# Mutating a minibinder against a UspA domain

The target is a bacterial UspA domain-containing protein.

Target sequence: MYKRIMVPMDGSDLAERVLPHVHSFLEGFRPDSVVFVQVVEPAPVIFDDTAAISSSTSREKMIDYAQKVEEQRKSAAAEYLDGIVHRVKGEGVDLRSEVLVGRVAERLAEYIESQAMDMIIIATHGRSGISRWVRGSIAERVLSSSRVPVLMVRPDTGIKEQ

Starting binder sequence: DDDDDEELIVRERDGGEKEYEFQLGDVEVRMSEDPERLEIALAAAAELAAFLRRERRGDDDEEDPEEEIRRSWRKVRRLARRLRR

A model of the two together, with the target as the first chain:
């Protein structure tokens, strides 16, 4: 019934604090699948608009370089997420990862809809850390566009509480 | 005082559609009104909240894990009854 869960990751140290909570959740709840998703920005294409020697060959090299940088960013994200998948245990749960390229809010909303995600679990540092894109407009966009529950897990920081 | 970790906010959007926001320990849930998804979201939140409570204690208390789950489920049932009205 509750089959497909998405866990967005942004590459920060917060992932280390999220994983035990996801692991425990998998043991108790037992969804069909969990996908860890990271959105990376595309590499900008840099042109020398003023160069008198700017040629079709130079443009081809710049485009090739931008594509190579983008592939490197995607590969790094894939390695990061693969490491997370290997550390999380979920007997009988399909654990996988996905790297998306583009703007975070747009790509996540599209992925949720196209993959029919049922629930989103997001780790946050309470009122600090990387939760800006998660607590703010992204969470509200997901709620307004898909009605998917968003569970925000705030690990107890204890000493650091304000 | 009582269970300060349990709060419920209901917002009504244009057109009468409701949005729920509630907190169960260190887990906050935001969702649109959907009775089937609400029940499952509450169950997931209860599991996560119970686990976070156990980690914070460091297992020194040796409290019965089933007892902690039942405690969380009492909170879930109260929330569910309030939301189904």

Nothing here was measured: all structures and effects on binding are computed predictions.

## The binder's third strand and first helix

The first design changes D to A at position 26 and E to R at position 33, both in binder loops. D26 makes a backbone hydrogen bond with target R154, and E33 has no steady contact.

Under these mutations, predicted affinity moves downward, so the start remains the running best. A26 keeps the bond and touches target T157, while R33 finds no partner. Removing an acid near target R154 may be the cost.

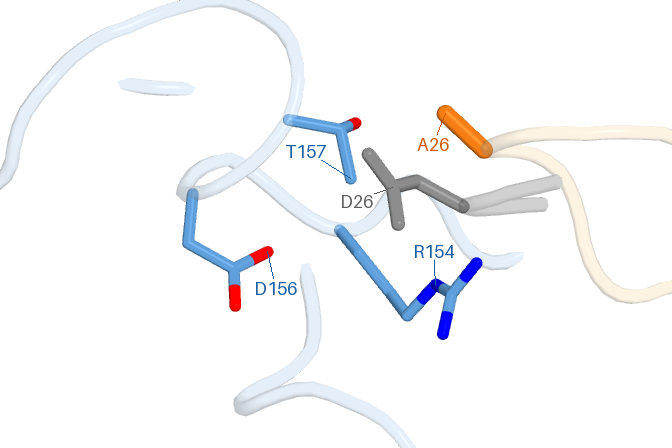
D to A at position 26 near target R154, D156 and T157, with the old side chain gray, the new one orange and target residues blue. Only one of the repeated predictions is pictured each time, with dashes for its possible hydrogen bonds; the text goes by what most predictions agree on, which may be fewer bonds.

Next come A to W at position 45, in the first helix, and R to E at position 56, in a loop. A45 grazes target L151, and R56 grazes target D156.

The pair leaves a much weaker binder in the prediction and is dropped. No reliable pose emerges. Tryptophan may be too bulky here, and E56 could repel target D156.

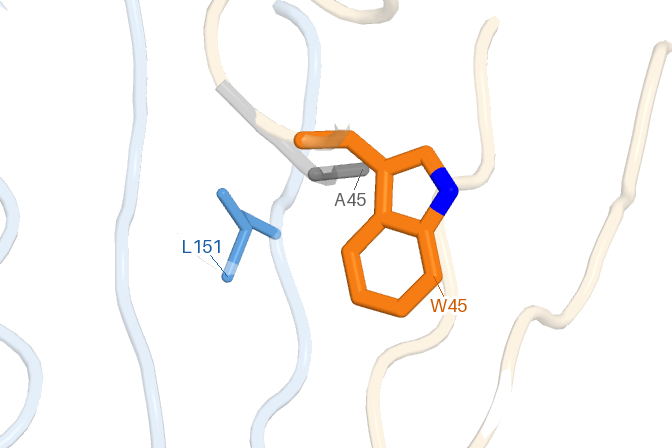
A to W at position 45 beside target L151.

This design changes G to N at position 15, I to F at position 40 and E to R at position 47. Loop residue G15 has no steady contact. In the helix, I40 rests on target M1, Y2 and F29, and E47 on target G28.

Once this variant is adopted, the binder is predicted to bind more tightly, making it the running best. F40 trades target M1 for M119, R47 adds target F25 and F29, and N15 stays free. Fuller coverage of this hydrophobic patch probably helps, though no single mutation can be credited.

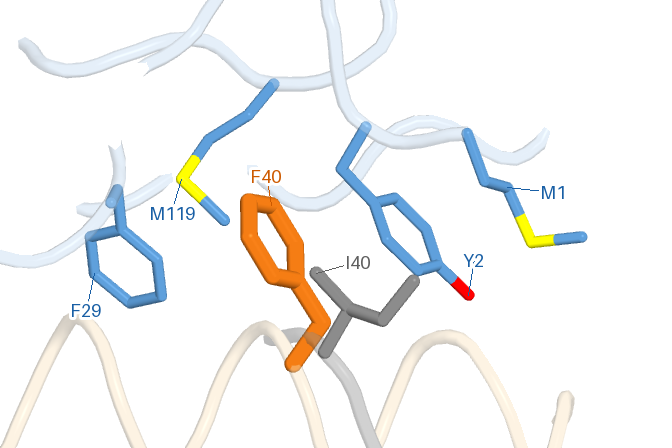
I to F at position 40 among target M1, Y2, F29 and M119.

Now E goes to V at position 28 and F to L at position 40. Strand residue E28 packs against target M152 and hydrogen-bonds to its backbone, while F40 covers target Y2, F29 and M119.

Relative to the running best, this variant is predicted to bind about the same, and it is not kept. V28 retains the bond and adds target W133, while L40 swaps target Y2 for K3. Both sites seem to accept these hydrophobic residues, unless their effects cancel.

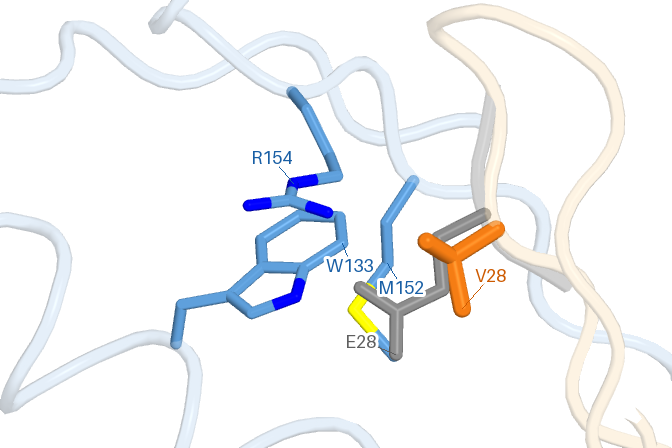
E to V at position 28 near target W133, M152 and R154.

## The helix face and the paired strands

The mutations here are D to Y at position 26, R to K at position 47 and L to M at position 48. D26 contacts target R154 and P155, R47 lies over target F25, G28 and F29, and L48 meets target F25 and I121.

Judged against the running best, the variant's predicted hold is much looser, and it is discarded. Y26 keeps its backbone bond but shifts its packing to target T157. Both K47 and M48 lose target F25, with M48 turning toward target H21 and V153. Poorer coverage of that ring may contribute, although binder F40 now reaches it.

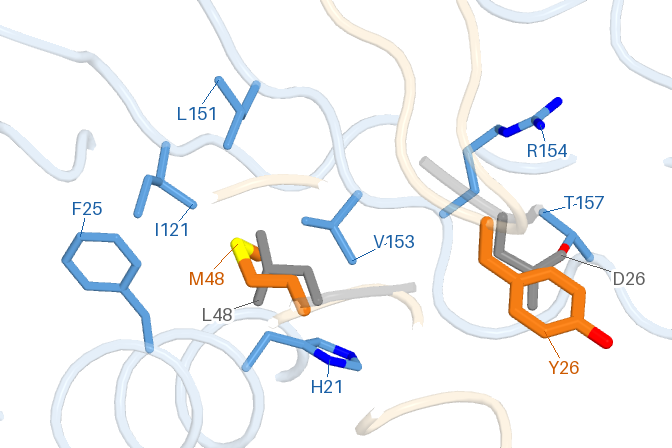
D to Y at position 26 and L to M at position 48, with target H21, F25, I121, V153 and R154.

Three helix mutations follow: E to G at position 36, A to H at position 45 and F to I at position 51. E36 and A45 only brush target Y2 and L151, respectively, while F51 sits on target H21 and S24.

After these mutations, the binder is expected to show a large loss in affinity, so none is kept. Its placement becomes uncertain. Glycine may loosen the helix, and histidine may crowd target L151.

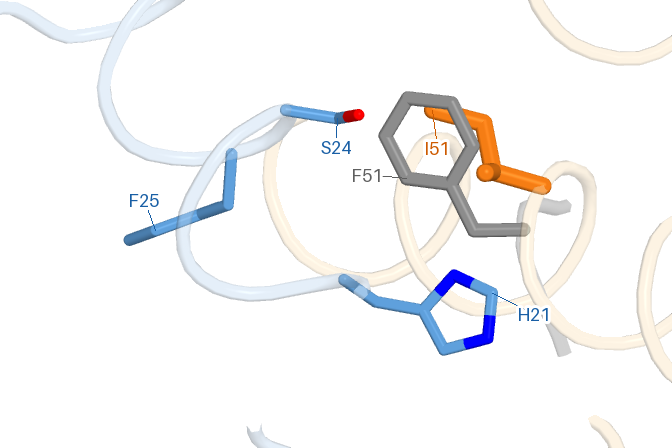
F to I at position 51, laid onto the earlier pose, near target H21, S24 and F25.

Another design changes E to T at position 28, which pairs with target M152, and F to L at position 51, which touches target H21 and S24.

Under this pair, computed affinity moves upward, giving a new running best. T28 preserves the pairing, and L51 shifts from target H21 to F25. Binder R30 gains a hydrogen bond to the backbone of target S146, and binder R37 a salt bridge with target D118, while some packing is lost elsewhere. Threonine suits strands and leucine suits helices, so either may help the binder settle.

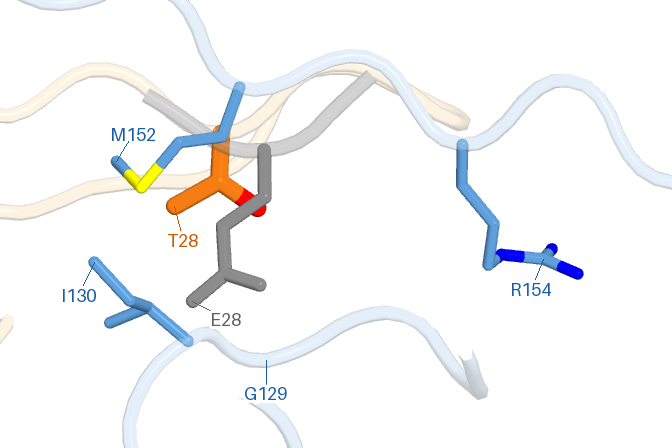
E to T at position 28 near target G129, I130, M152 and R154.

Next are E to Y at position 21, in the second strand, and A to W at position 45. E21 has no steady contact, and A45 packs against target L151.

These mutations leave a far weaker binder by prediction and are set aside. Y21 reaches target I130, L143 and M152, and W45 still touches target L151, but binder M31 and L52 lose target P149 and V153, respectively. The added bulk may shift the binder, so new contacts need not mean a better fit.

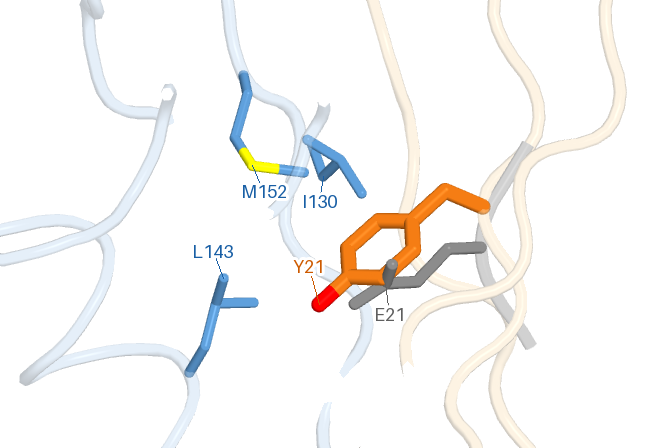
E to Y at position 21 against target I130, L143 and M152.

This design has V to A at position 27 and F to H at position 40. Strand residue V27 leans on target L151, and F40 nestles among target K3, I5, F29, D118 and M119.

Once these mutations are made, the binder is predicted to bind far more loosely, and the running best stands. The model cannot place it with confidence. Shrinking one hydrophobic side chain and making another polar probably weakens both patches.

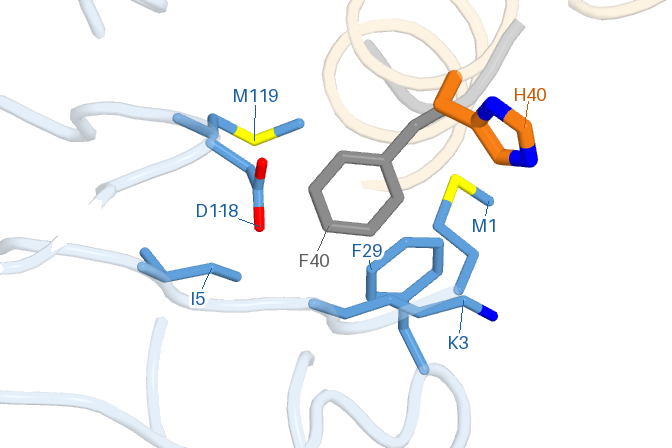
F to H at position 40, laid onto the earlier pose, among target K3, I5, F29, D118 and M119.

At opposite ends of the helix, E goes to R at position 36 and L to F at position 52. E36 skims target M1, and L52 packs against target H21 and V153.

Relative to the running best, this variant probably binds worse, according to the model, and is dropped. R36 remains peripheral, while F52 adds target V18 and P155. The contacts do not explain the decline.

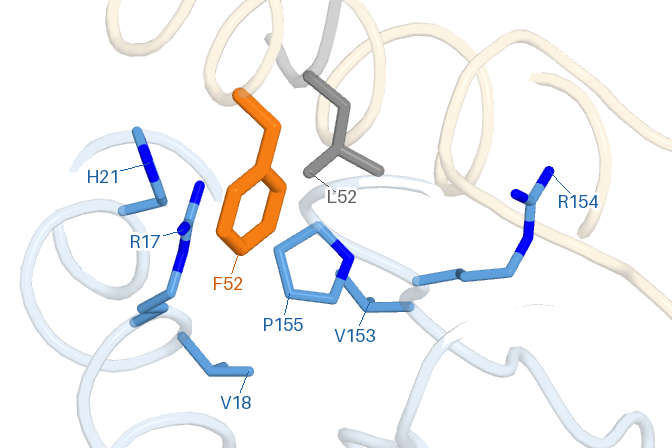
L to F at position 52 near target V18, H21, V153 and P155.

## Around target P149 and L151

Here R becomes F at position 30 and A becomes K at position 41. Strand residue R30 lies against target L143 and hydrogen-bonds to the backbone of target S146 and V150. Helix residue A41 sits on target P149.

Judged against the running best, the modelled hold is far looser, so neither mutation stays. No dependable pose is found. Phenylalanine cannot make arginine's side-chain hydrogen bond, and lysine probably overfills the space beside target P149.

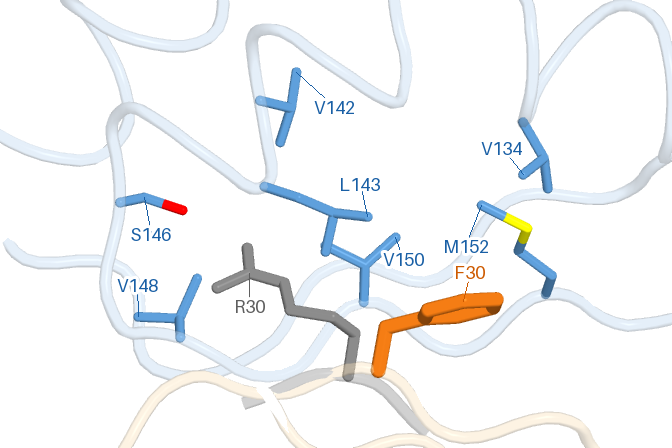
R to F at position 30 near target L143, S146, V148 and V150.

The next design changes R to A at position 37, A to G at position 45 and L to R at position 52. R37 touches target P149 and forms a salt bridge with target D118. A45 meets target L151, and L52 meets target H21 and V153.

After these mutations, the binder is predicted to lose much of its affinity, and they are discarded. The pose is unresolved. A lost salt bridge, a more flexible helix and a charge in a hydrophobic site could each contribute.

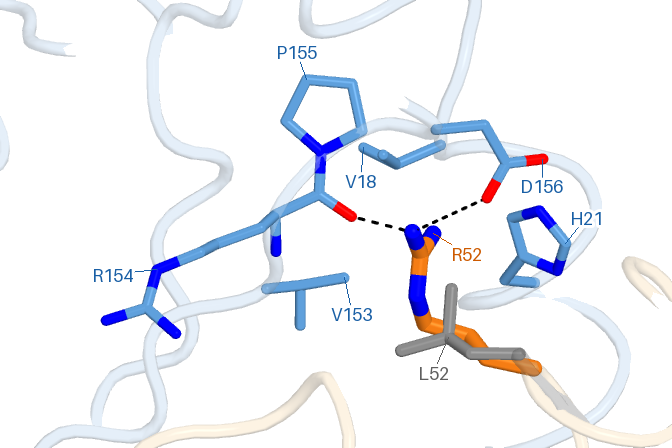
L to R at position 52 near target V18, H21 and V153.

Now come E to I at position 7 and R to I at position 37. Loop residue E7 only grazes target G129, whereas R37 engages target D118 and P149.

Under these mutations, predicted affinity falls steeply, and the running best is retained. I7 has no steady contact, and I37 keeps only target P149. Losing the salt bridge is the likeliest cause, though the mutations are not tested separately.

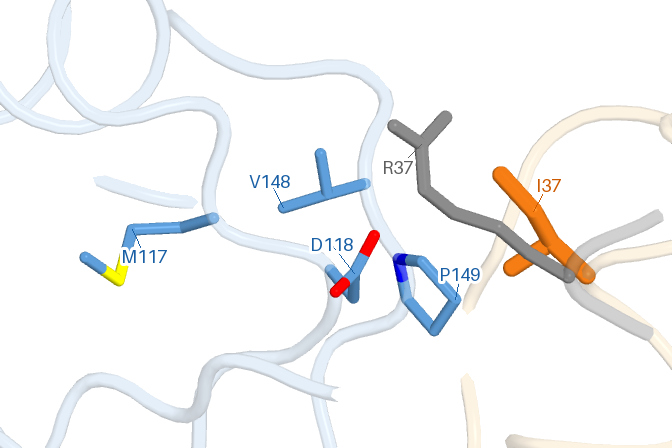
R to I at position 37 near target D118 and P149.

This design pairs V to D at position 29 with E to N at position 55. Strand residue V29 packs against target L151, and helix residue E55 hydrogen-bonds to target H21.

The pair leaves a much weaker predicted binder and is not carried forward. No convincing pose appears. Burying an acid against leucine is probably costly, and the shorter asparagine may not reach the histidine.

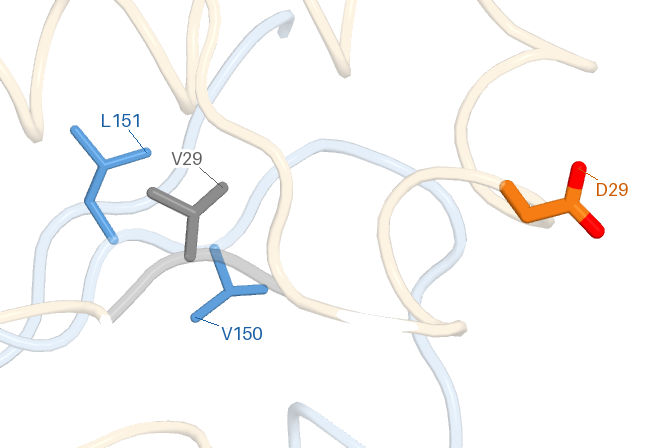
V to D at position 29, laid onto the earlier pose, beside target V150 and L151.

## The strand's end and the neighbouring helix

Next, S goes to I at position 32 and S to I at position 72. S32, in the third strand, brushes target R147, while S72, in the second helix, has no steady contact.

Once this variant is adopted, the binder is expected to bind more tightly, and it becomes the running best. I32 packs against target R147, plausibly along its hydrocarbon stem, and binder E21 and R30 pick up target I130. I72 makes no steady contact, although an indirect effect remains possible.

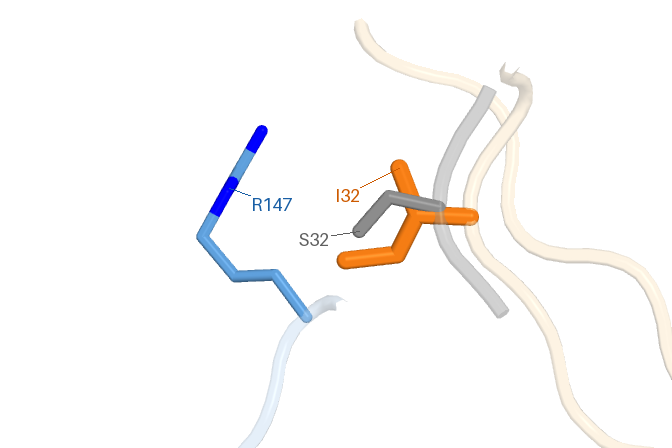
S to I at position 32 beside target R147.

Another design changes I to P at position 32, which rests on target R147, and L to M at position 48, which touches target F25 and I121.

Relative to the running best, it is predicted to bind worse and is dropped. P32 adds target V148, and M48 trades target I121 for H21 and V153. Binder E21 and R30 lose their hydrogen bonds to target I130 and S146, respectively. Proline may distort the strand, or methionine may fit less snugly than leucine.

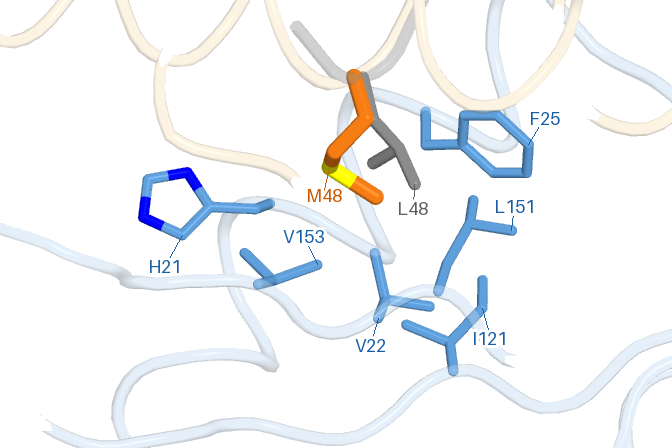
L to M at position 48 among target H21, F25, I121 and V153.

Here L becomes G at position 24 and A becomes G at position 41. L24, in the second strand, has no steady contact, and A41 sits on target P149.

Judged against the running best, the variant's computed hold is much looser, and it is set aside. G41 only skims target M119, P149 and L151. Binder V27 loses target L151, and binder R37 its salt bridge. The glycines may loosen the fold that positions these residues.

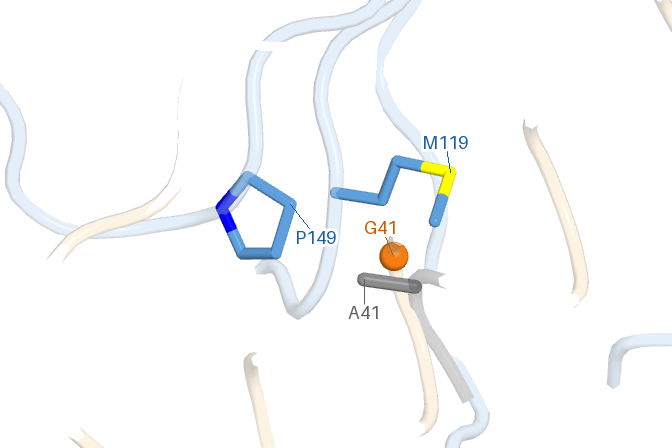
A to G at position 41 near target M119 and P149.

## What the target wants

The best design overall carries G to N at position 15, E to T at 28, S to I at 32, I to F at 40, E to R at 47, F to L at 51 and S to I at 72. It is predicted to bind far better than the start, with a confidently modelled interface.

Final binder sequence: DDDDDEELIVRERDNGEKEYEFQLGDVTVRMIEDPERLEFALAAAARLAALLRRERRGDDDEEDPEEEIRRIWRKVRRLARRLRR

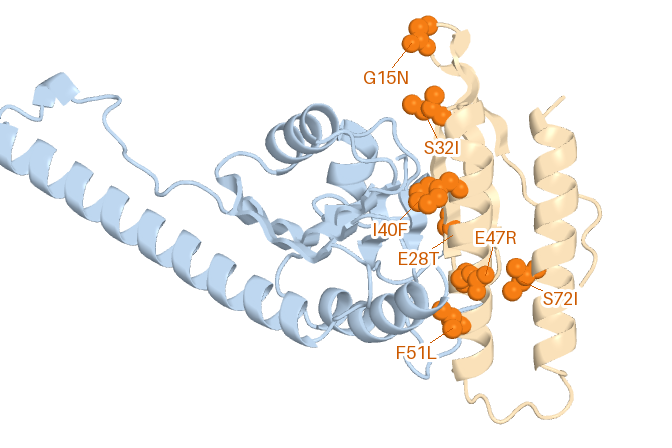
The final complex, with the target pale blue, the binder pale orange and side chains that differ from the start as orange spheres.

The predictions favor a binder strand whose backbone pairs with target V150, M152 and R154. Along it, they favor an acid at position 26, valines at 27 and 29 against target L151, threonine at 28, a hydrogen-bonding arginine at 30 and isoleucine at 32 against target R147.

On the binder's helix, they favor arginine at 37 for target D118, phenylalanine or perhaps leucine at 40 near target F29 and M119, and alanines at 41 and 45. Arginine at 47 and leucines at 48, 51 and 52 cover the target surface around H21, F25 and F29, with glutamate at 55 bonding to target H21.

Because the mutations come in groups, these preferences are inferences. The predictions argue against bulk or glycine at binder positions 41 and 45, polar or charged residues in the hydrophobic sites, proline in the strand, and removing either R30 or R37.